Mutating a nanobody against a Nonomuraea alpha/beta hydrolase

The target was an alpha/beta hydrolase from Nonomuraea, possibly one domain of it: MSGCFTEDDGKIFKHSGDLPGVITGDGPVGVVISYERRGSVCAWRPLSDRLVAAGYRVLLYVRGSSQFPEDATVAMGKRLAKEKGVKRLFLVGGSIGATTAVPAALRLEGKVAGVVALSGQISEENAARLTVPLLQIGSENDGYGGAADLARAHDAATKAADNQTMVIPGESLHASALFSSPHGEDVLDRVVAFMERHKG

The starting binder was this nanobody, numbered sequentially along its chain: QVQLVETGGGLVQAGGSLRLSCAASGNISNIEIMGWFRQAPGKQRELVAAITSRGTTNYADSVKGRFTISRDNTKGSVYLQMNSLKPEDTAVYYCAAFAILGRGGDKLYWGRGTQVTVSS

Co-folded model of the target and the binder:
Amino acid sequence: MSGCFTEDDGKIFKHSGDLPGVITGDGPVGVVISYERRGSVCAWRPLSDRLVAAGYRVLLYVRGSSQFPEDATVAMGKRLAKEKGVKRLFLVGGSIGATTAVPAALRLEGKVAGVVALSGQISEENAARLTVPLLQIGSENDGYGGAADLARAHDAATKAADNQTMVIPGESLHASALFSSPHGEDVLDRVVAFMERHKG
Amino acid sequence: QVQLVETGGGLVQAGGSLRLSCAASGNISNIEIMGWFRQAPGKQRELVAAITSRGTTNYADSVKGRFTISRDNTKGSVYLQMNSLKPEDTAVYYCAAFAILGRGGDKLYWGRGTQVTVSS
């Protein structure tokens, strides 16, 4: 976290050896953010800062090259759930972090308030098993987590308590790159609004 | 696509050893991480060990010092040497592979699993 988060921003921790993470904010609703391959914790700061300002407690972490992404998300969910005063979690992710957020939510039994998936390719099998709110966001023309992938998962997610999709027309930007796009504020607003609706 | 087949499971006495093997077939050149998960009855699937194409390893605390993961990149095989087995190690063991596929796309593959039973 040395590039964009300091001890003034939050609680720095180590996981899986020497991999850094940060918990920022102090609210009762936790958020685990799992970035895309070749992404970074810093690229998700536009969302994490808005969530902290809205009263959430946000965990961001560096994912190691030897960590399966789904397992890493579950481990961080368990870590954040152990923090004093954390009642429930949202799982938020981009690309592979989005794809794995749904099966991670299924493994975090009862702790998850909802899933936000940016540019994810959620399998029909996992989507069909999800019972918590789901928001999918993606670019129309993206080859991974674009309109077709979002629609397929949406149609399968028949048990999700609230099943929302936002497709950005004419766009091909991926995961956290959406935050700096012309539609970035709309994306950030949509995520925050969804989470406010379902935070309990 | 990638298919994973596990072998080497079975029944063993506490304190004994087993060696699990997993053979990957299909388009194996893009597999970056291979590893083993296990699931005991009534419990959730958990990571046991993982190894990268460069040989970097990651172990669950419960098996560290007892289990050793190794990998043959040429054959697309991963192995788990399990020593000092305990009844708590009883589970179905699944091979897993994480492939890096082009732009933003990555794929996780699972084997069918092999039963390991450790009797006291």

All structures and binding outcomes described here came from prediction, and none was measured.

The first step mutated Gly104 to Gln in the binder's CDR3 loop. Against the starting design, this was predicted to leave binding about the same. Neither version could be placed reliably on the target, so there were no contacts to interpret, and the starting design remained the current lead.

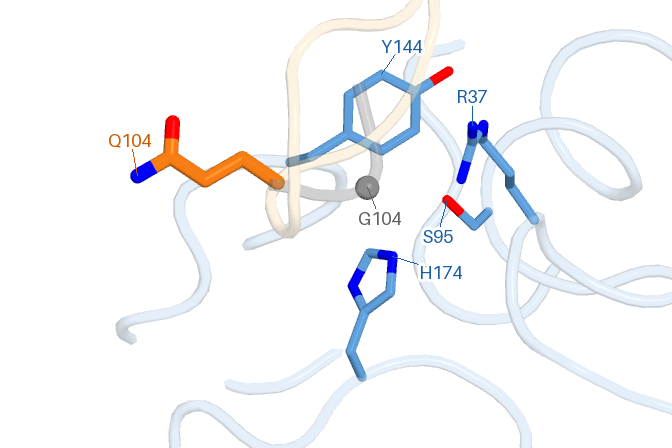
Gly104 to Gln, with the old side chain in gray, the new one in orange, and target residues Arg37, Ser95, Tyr144 and His174 in blue. Dashes in these pictures mark polar contacts in a single prediction; the text follows the consensus of the predictions, so the two can differ.

Step 2 combined Ile33 to Val in CDR1 with Asn58 to Thr in CDR2, and predicted binding went down. The binder's placement was still uncertain, and the loss could not be assigned to either mutation. Both were dropped.

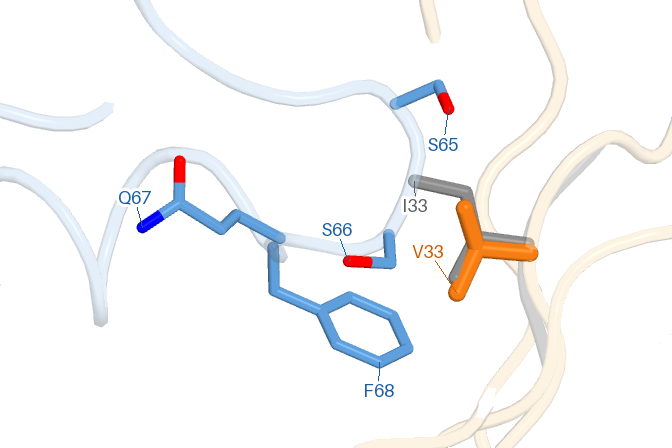
Ile33 to Val, with target residues Ser65, Ser66, Gln67 and Phe68.

In step 3, Gly104 to Leu yielded a binder computed to be roughly equivalent to the current lead. A hydrophobic side chain did no more than the polar glutamine to settle the nanobody on the target, and the glycine stayed.

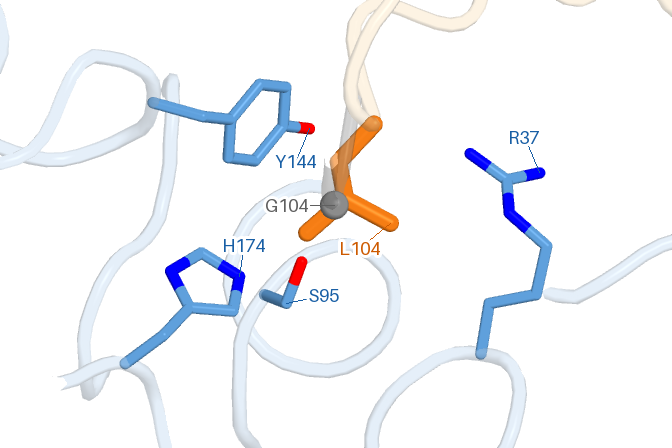
Gly104 to Leu, with target residues Arg37, Ser95, Tyr144 and His174.

When introduced into CDR1 in step 4, Gly35 to His impaired predicted binding. It put a ring where there had been no side chain, but without a trustworthy model of either complex, contacts could not explain the loss. It was not kept.

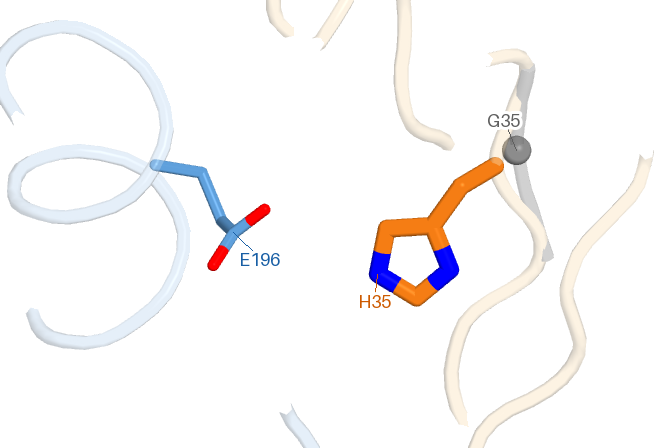
Gly35 to His, with the old binder laid onto the new pose and target residue Glu196 drawn.

Step 5 paired Gly35 to Ile with Gly104 to Leu, and the expected affinity trailed that of the current lead. Again no clear binding mode emerged. Because Leu104 alone had made little difference, the isoleucine was the likelier cause. The pair was discarded.

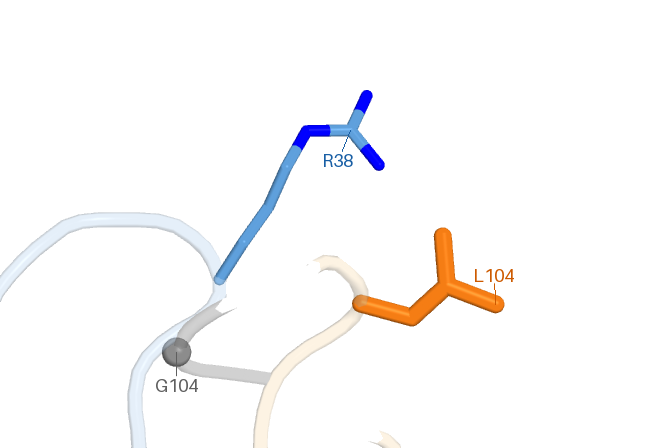
Gly104 to Leu, with the old binder laid onto the new pose and target residue Arg38 drawn.

In step 6, Gly105 to Tyr in CDR3 appeared favorable to binding in the prediction. The nanobody, previously hard to place, now took up a well-defined position. Its new tyrosine lay against target residues Gly143, Tyr144 and His174, and hydrogen-bonded to the target's Asp142 and Gly143 backbone. Tyrosine offers a broad ring and a polar tip, which plausibly suited these loops with their mixture of aromatic and polar groups. This design became the current lead.

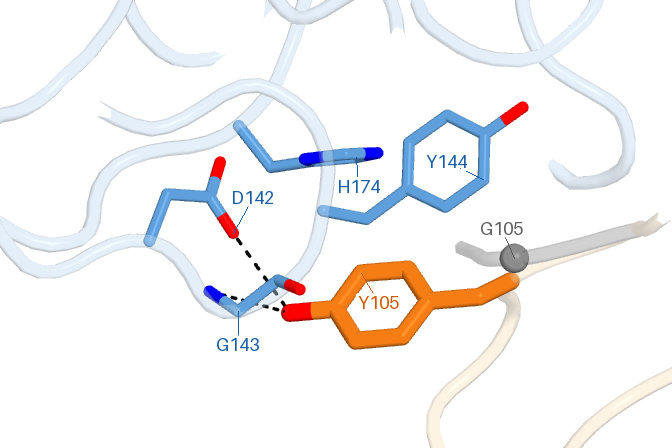
Gly105 to Tyr, with target residues Asp142, Gly143, Tyr144 and His174.

Step 7 made Asn58 to Thr together with Phe98 to Val in CDR3, and was predicted to give a poorer binder. The binder's Asn58 had only grazed target Ser66, whereas its Phe98 had nestled among target Arg37, Phe68, Pro69 and Ile96. The mutant no longer docked convincingly. Losing the ring was a plausible cause, but Thr58 had also been part of the loss in step 2, and neither mutation was tested alone. Both were dropped.

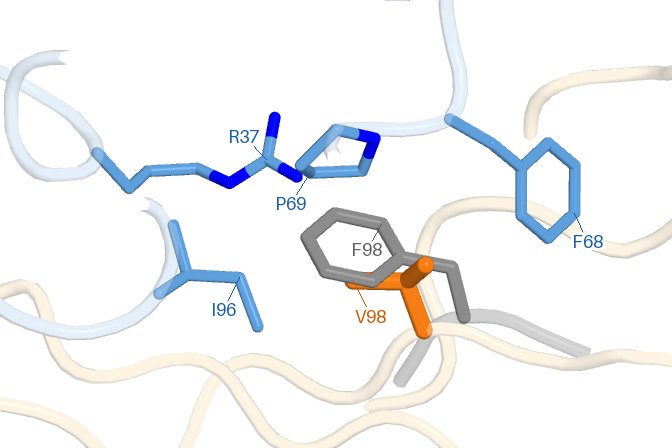
Phe98 to Val, with target residues Arg37, Phe68, Pro69 and Ile96.

With Ile33 to Lys and Tyr105 to Lys in step 8, predicted binding fell far below that of the current lead. The binder's Ile33 had rested against target Ser66 and Phe68, and its Tyr105 against the patch around target Tyr144. With the lysines, the placement became unreliable. Flexible, charged chains probably made poor substitutes for these packing surfaces, though their separate effects were unknown. Neither was kept.

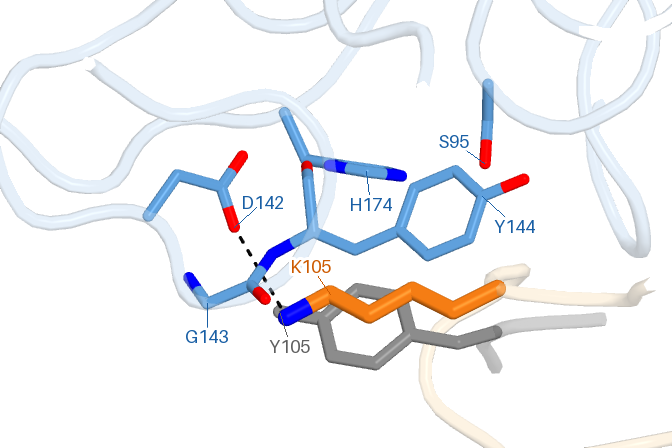
Tyr105 to Lys, with target residues Ser95, Asp142, Gly143, Tyr144 and His174.

In step 9, Ala96 to Trp at the base of CDR3 yielded a binder modelled as far looser. The alanine's methyl group had touched target Phe68, while the tryptophan variant had no dependable fit. The large indole probably took up room that the target's ring needed, and the alanine stayed.

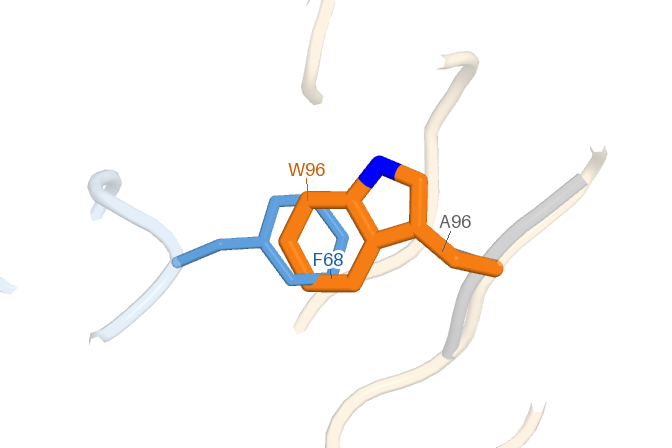
Ala96 to Trp, with the variant laid onto the earlier design's pose and target residue Phe68 drawn.

Introduced in step 10, Gly35 to Glu severely impaired predicted binding and was rejected. The glycine had been just within reach of target Phe68, and with glutamate the complex lost its defined arrangement. Histidine, isoleucine and glutamate differ widely in chemistry, yet each had accompanied a loss here. That suggested a problem of size, perhaps crowding of the target's ring or of the binder's own loops.

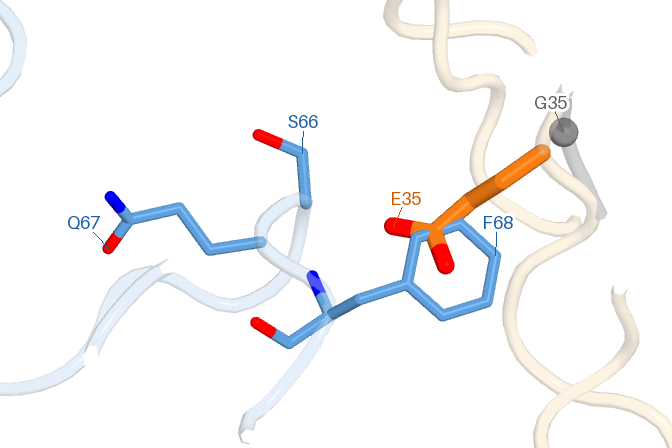
Gly35 to Glu, with the variant laid onto the earlier design's pose and target residues Ser66, Gln67 and Phe68 drawn.

Step 11 combined Phe98 to Tyr with Gly104 to Thr, and the computed affinity exceeded that of the current lead. At binder position 98, the ring kept its contacts with target Phe68, Pro69 and Ile96, gave up target Arg37, and gained a hydrogen bond to target Arg63. At position 104, glycine had merely brushed target Arg38, while threonine sat against target His174.

Elsewhere, binder Ile33 reached target Gln67, the backbone of binder Arg103 hydrogen-bonded to target Arg38, and binder Phe37 lost contact with target Asp71. Adding a hydroxyl while preserving ring packing offered an attractive explanation, but the gain could be credited only to the pair. Both mutations joined Tyr105 in the current lead.

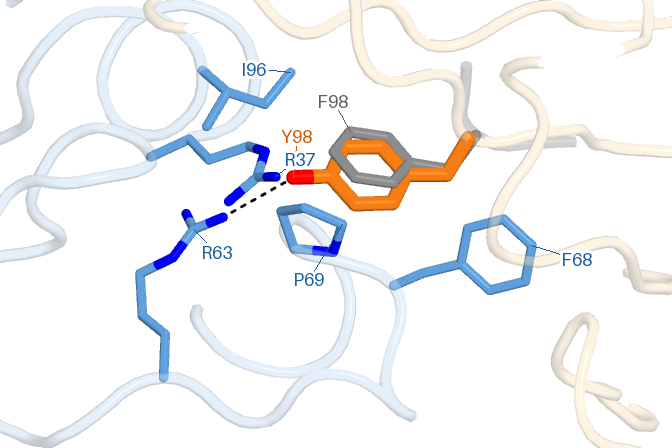
Phe98 to Tyr, with target residues Arg37, Arg63, Phe68, Pro69 and Ile96.

In step 12, Ile33 to Leu seemed inconsequential for predicted binding. Leucine met the same target residues as isoleucine, namely Ser66, Gln67 and Phe68, and binder Phe37 regained target Asp71. The position apparently tolerated different branching in a hydrophobic side chain of the same size. The current lead kept its isoleucine.

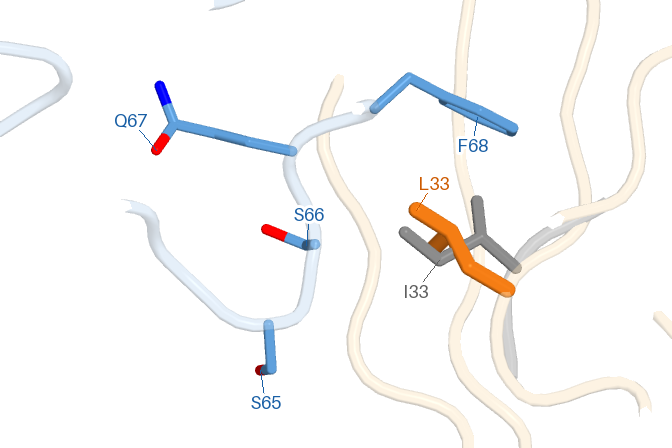
Ile33 to Leu, with target residues Ser65, Ser66, Gln67 and Phe68.

Step 13 mutated Leu108 to Glu in CDR3, which was predicted to make a far better binder. Leucine had contacted only target Phe68. Glutamate kept that contact, extended along target Pro69 and Glu70, and hydrogen-bonded to the latter's backbone. The gain came even though binder Tyr98 parted from target Ile96 and binder Thr104 from target His174.

Placing an acid near the target's Glu70 would ordinarily suggest repulsion. However, that residue lies at the start of a helix, where exposed backbone NH groups often welcome a carboxylate, and this interaction may have outweighed the like charges. Glu108 was carried into the current lead.

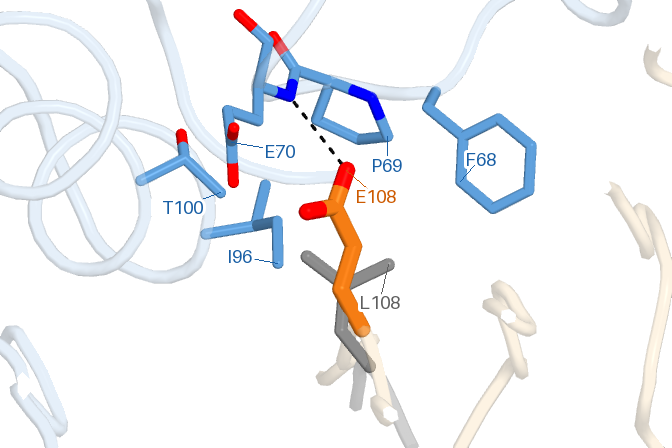
Leu108 to Glu, with target residues Phe68, Pro69, Glu70, Ile96 and Thr100.

With Glu108 to Gln in step 14, predicted binding went sharply down. Like leucine before it, glutamine touched only target Phe68, without the packing on target Pro69 and Glu70 or the backbone hydrogen bond. Glutamine has nearly the shape of glutamate but no charge, so the comparison supported the idea that the carboxylate itself mattered. Glu108 stayed.

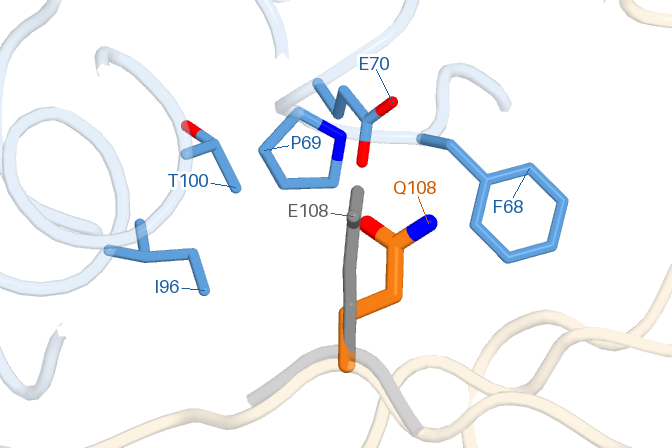
Glu108 to Gln, with target residues Phe68, Pro69, Glu70, Ile96 and Thr100.

In step 15, Ile33 to Gly and Tyr105 to Trp together yielded a much looser predicted binder. In the current lead, Ile33 covered target Ser66, Gln67 and Phe68, while Tyr105 leaned on target Tyr144 and His174, by now without its earlier hydrogen bonds. The mutant could not be positioned with confidence. Glycine removed a packing surface and tryptophan demanded more room, so either could have been responsible. Both were discarded.

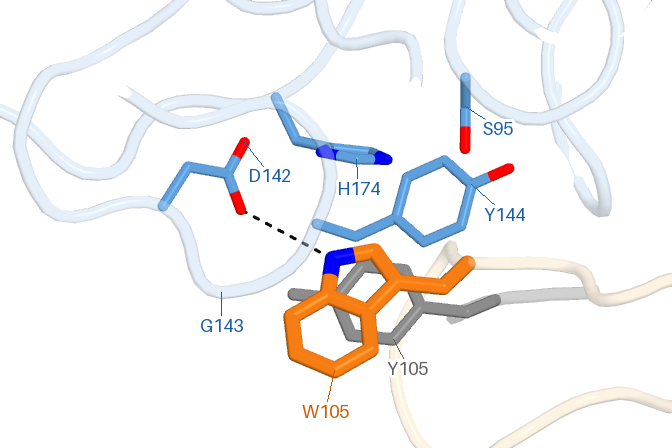
Tyr105 to Trp, with target residues Ser95, Asp142, Gly143, Tyr144 and His174.

The modelled affinity conferred by Thr52 to Asn, made in CDR2 in step 16, trailed that of the current lead. Threonine had simply rested on target Ser66. Asparagine touched target Ser65 as well and hydrogen-bonded to its side chain and backbone. Binder Tyr98 also recovered target Ile96, and binder Thr104 recovered target His174 while its backbone bonded to target Ser95.

Against these gains, binder Asp106 lost its salt bridge to target Arg63, binder Leu47 left target Asp71, and binder Tyr105 left target His174. The lost interactions may have been worth more, since hydrogen bonds to serines often just replace bonds to water. The threonine was retained.

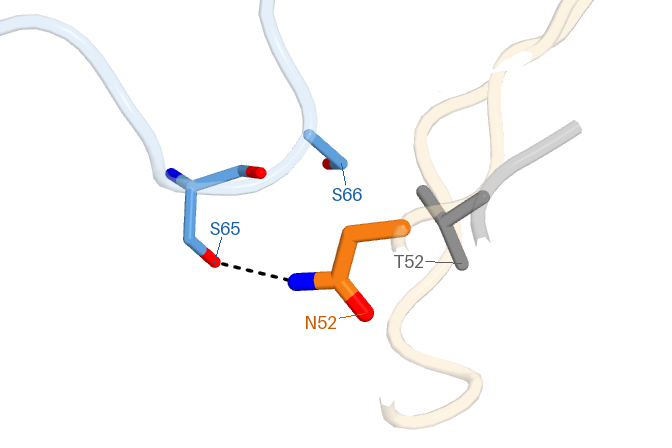
Thr52 to Asn, with target residues Ser65 and Ser66.

In step 17, Thr52 to Leu with Tyr98 to Ile appeared strongly unfavorable to predicted binding. Leucine contacted target Ser65 in addition to Ser66. Isoleucine still met target Phe68 and Pro69, but could not make the tyrosine's hydrogen bond to target Arg63. Binder Asp106 switched its salt bridge from target Arg63 to target Arg37, while binder Ile33 lost target Gln67 and binder Leu47 lost target Asp71. Disrupting the polar network around target Arg63 was a plausible cause, although neither mutation was isolated. Neither was kept.

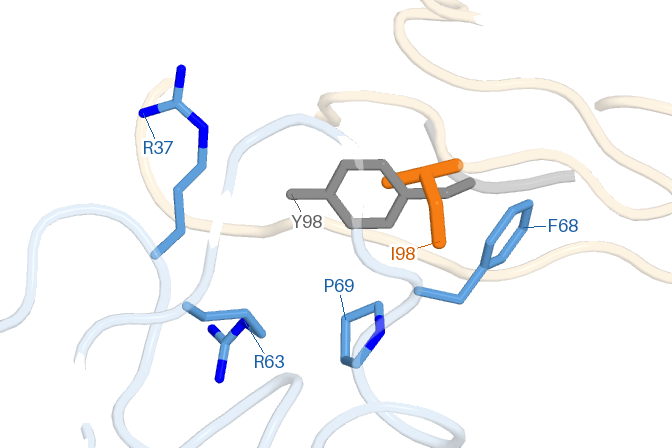
Tyr98 to Ile, with target residues Arg37, Arg63, Phe68 and Pro69.

The best design overall was the one from step 13, carrying Phe98 to Tyr, Gly104 to Thr, Gly105 to Tyr and Leu108 to Glu. It had a confidently modelled interface and was predicted to bind far better than the starting nanobody.

Its sequence was: QVQLVETGGGLVQAGGSLRLSCAASGNISNIEIMGWFRQAPGKQRELVAAITSRGTTNYADSVKGRFTISRDNTKGSVYLQMNSLKPEDTAVYYCAAYAILGRTYDKEYWGRGTQVTVSS

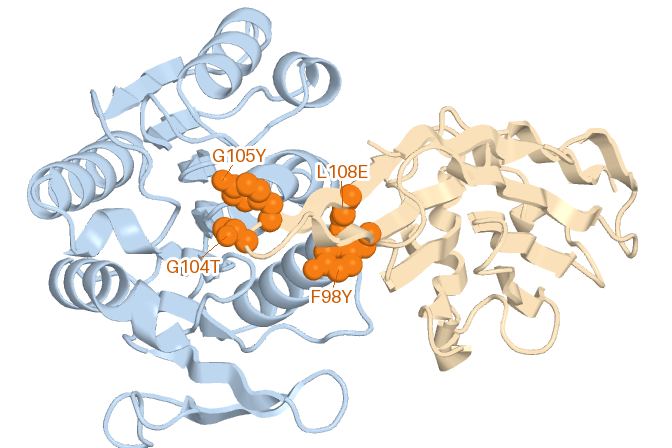
The whole final complex, with the target in pale blue, the binder in pale orange, and the side chains that differ from the start as orange spheres.

Taken together, the predictions favored a binder that surrounded the target's Phe68 while leaving it room. Binder Ile33, Phe37, Ala50, Ala96, Tyr98 and Glu108 all touched that residue. A medium-sized hydrophobic side chain, isoleucine or leucine, suited binder position 33, while positions 35 and 96 did best as glycine and alanine. The binder's framework also took part, although it was never mutated: Gln44 and Arg45 hydrogen-bonded to target Arg107, Arg45 formed a salt bridge with target Glu70, and Phe37 and Leu47 lay against target Asp71.

In CDR3, the predictions most clearly favored tyrosine at 105, against target Tyr144 and His174, and glutamate at 108, reaching the backbone of target Glu70. They also favored Tyr98 and Thr104 as a pair, with binder Tyr98 and Asp106 both engaging target Arg63. They argued against bulk at binder positions 35 and 96, neutral leucine or glutamine at 108, and asparagine in place of threonine at 52. With less certainty, because those mutations came in pairs, they also argued against removing the ring at 98 or making drastic changes of size or charge at 33 and 105.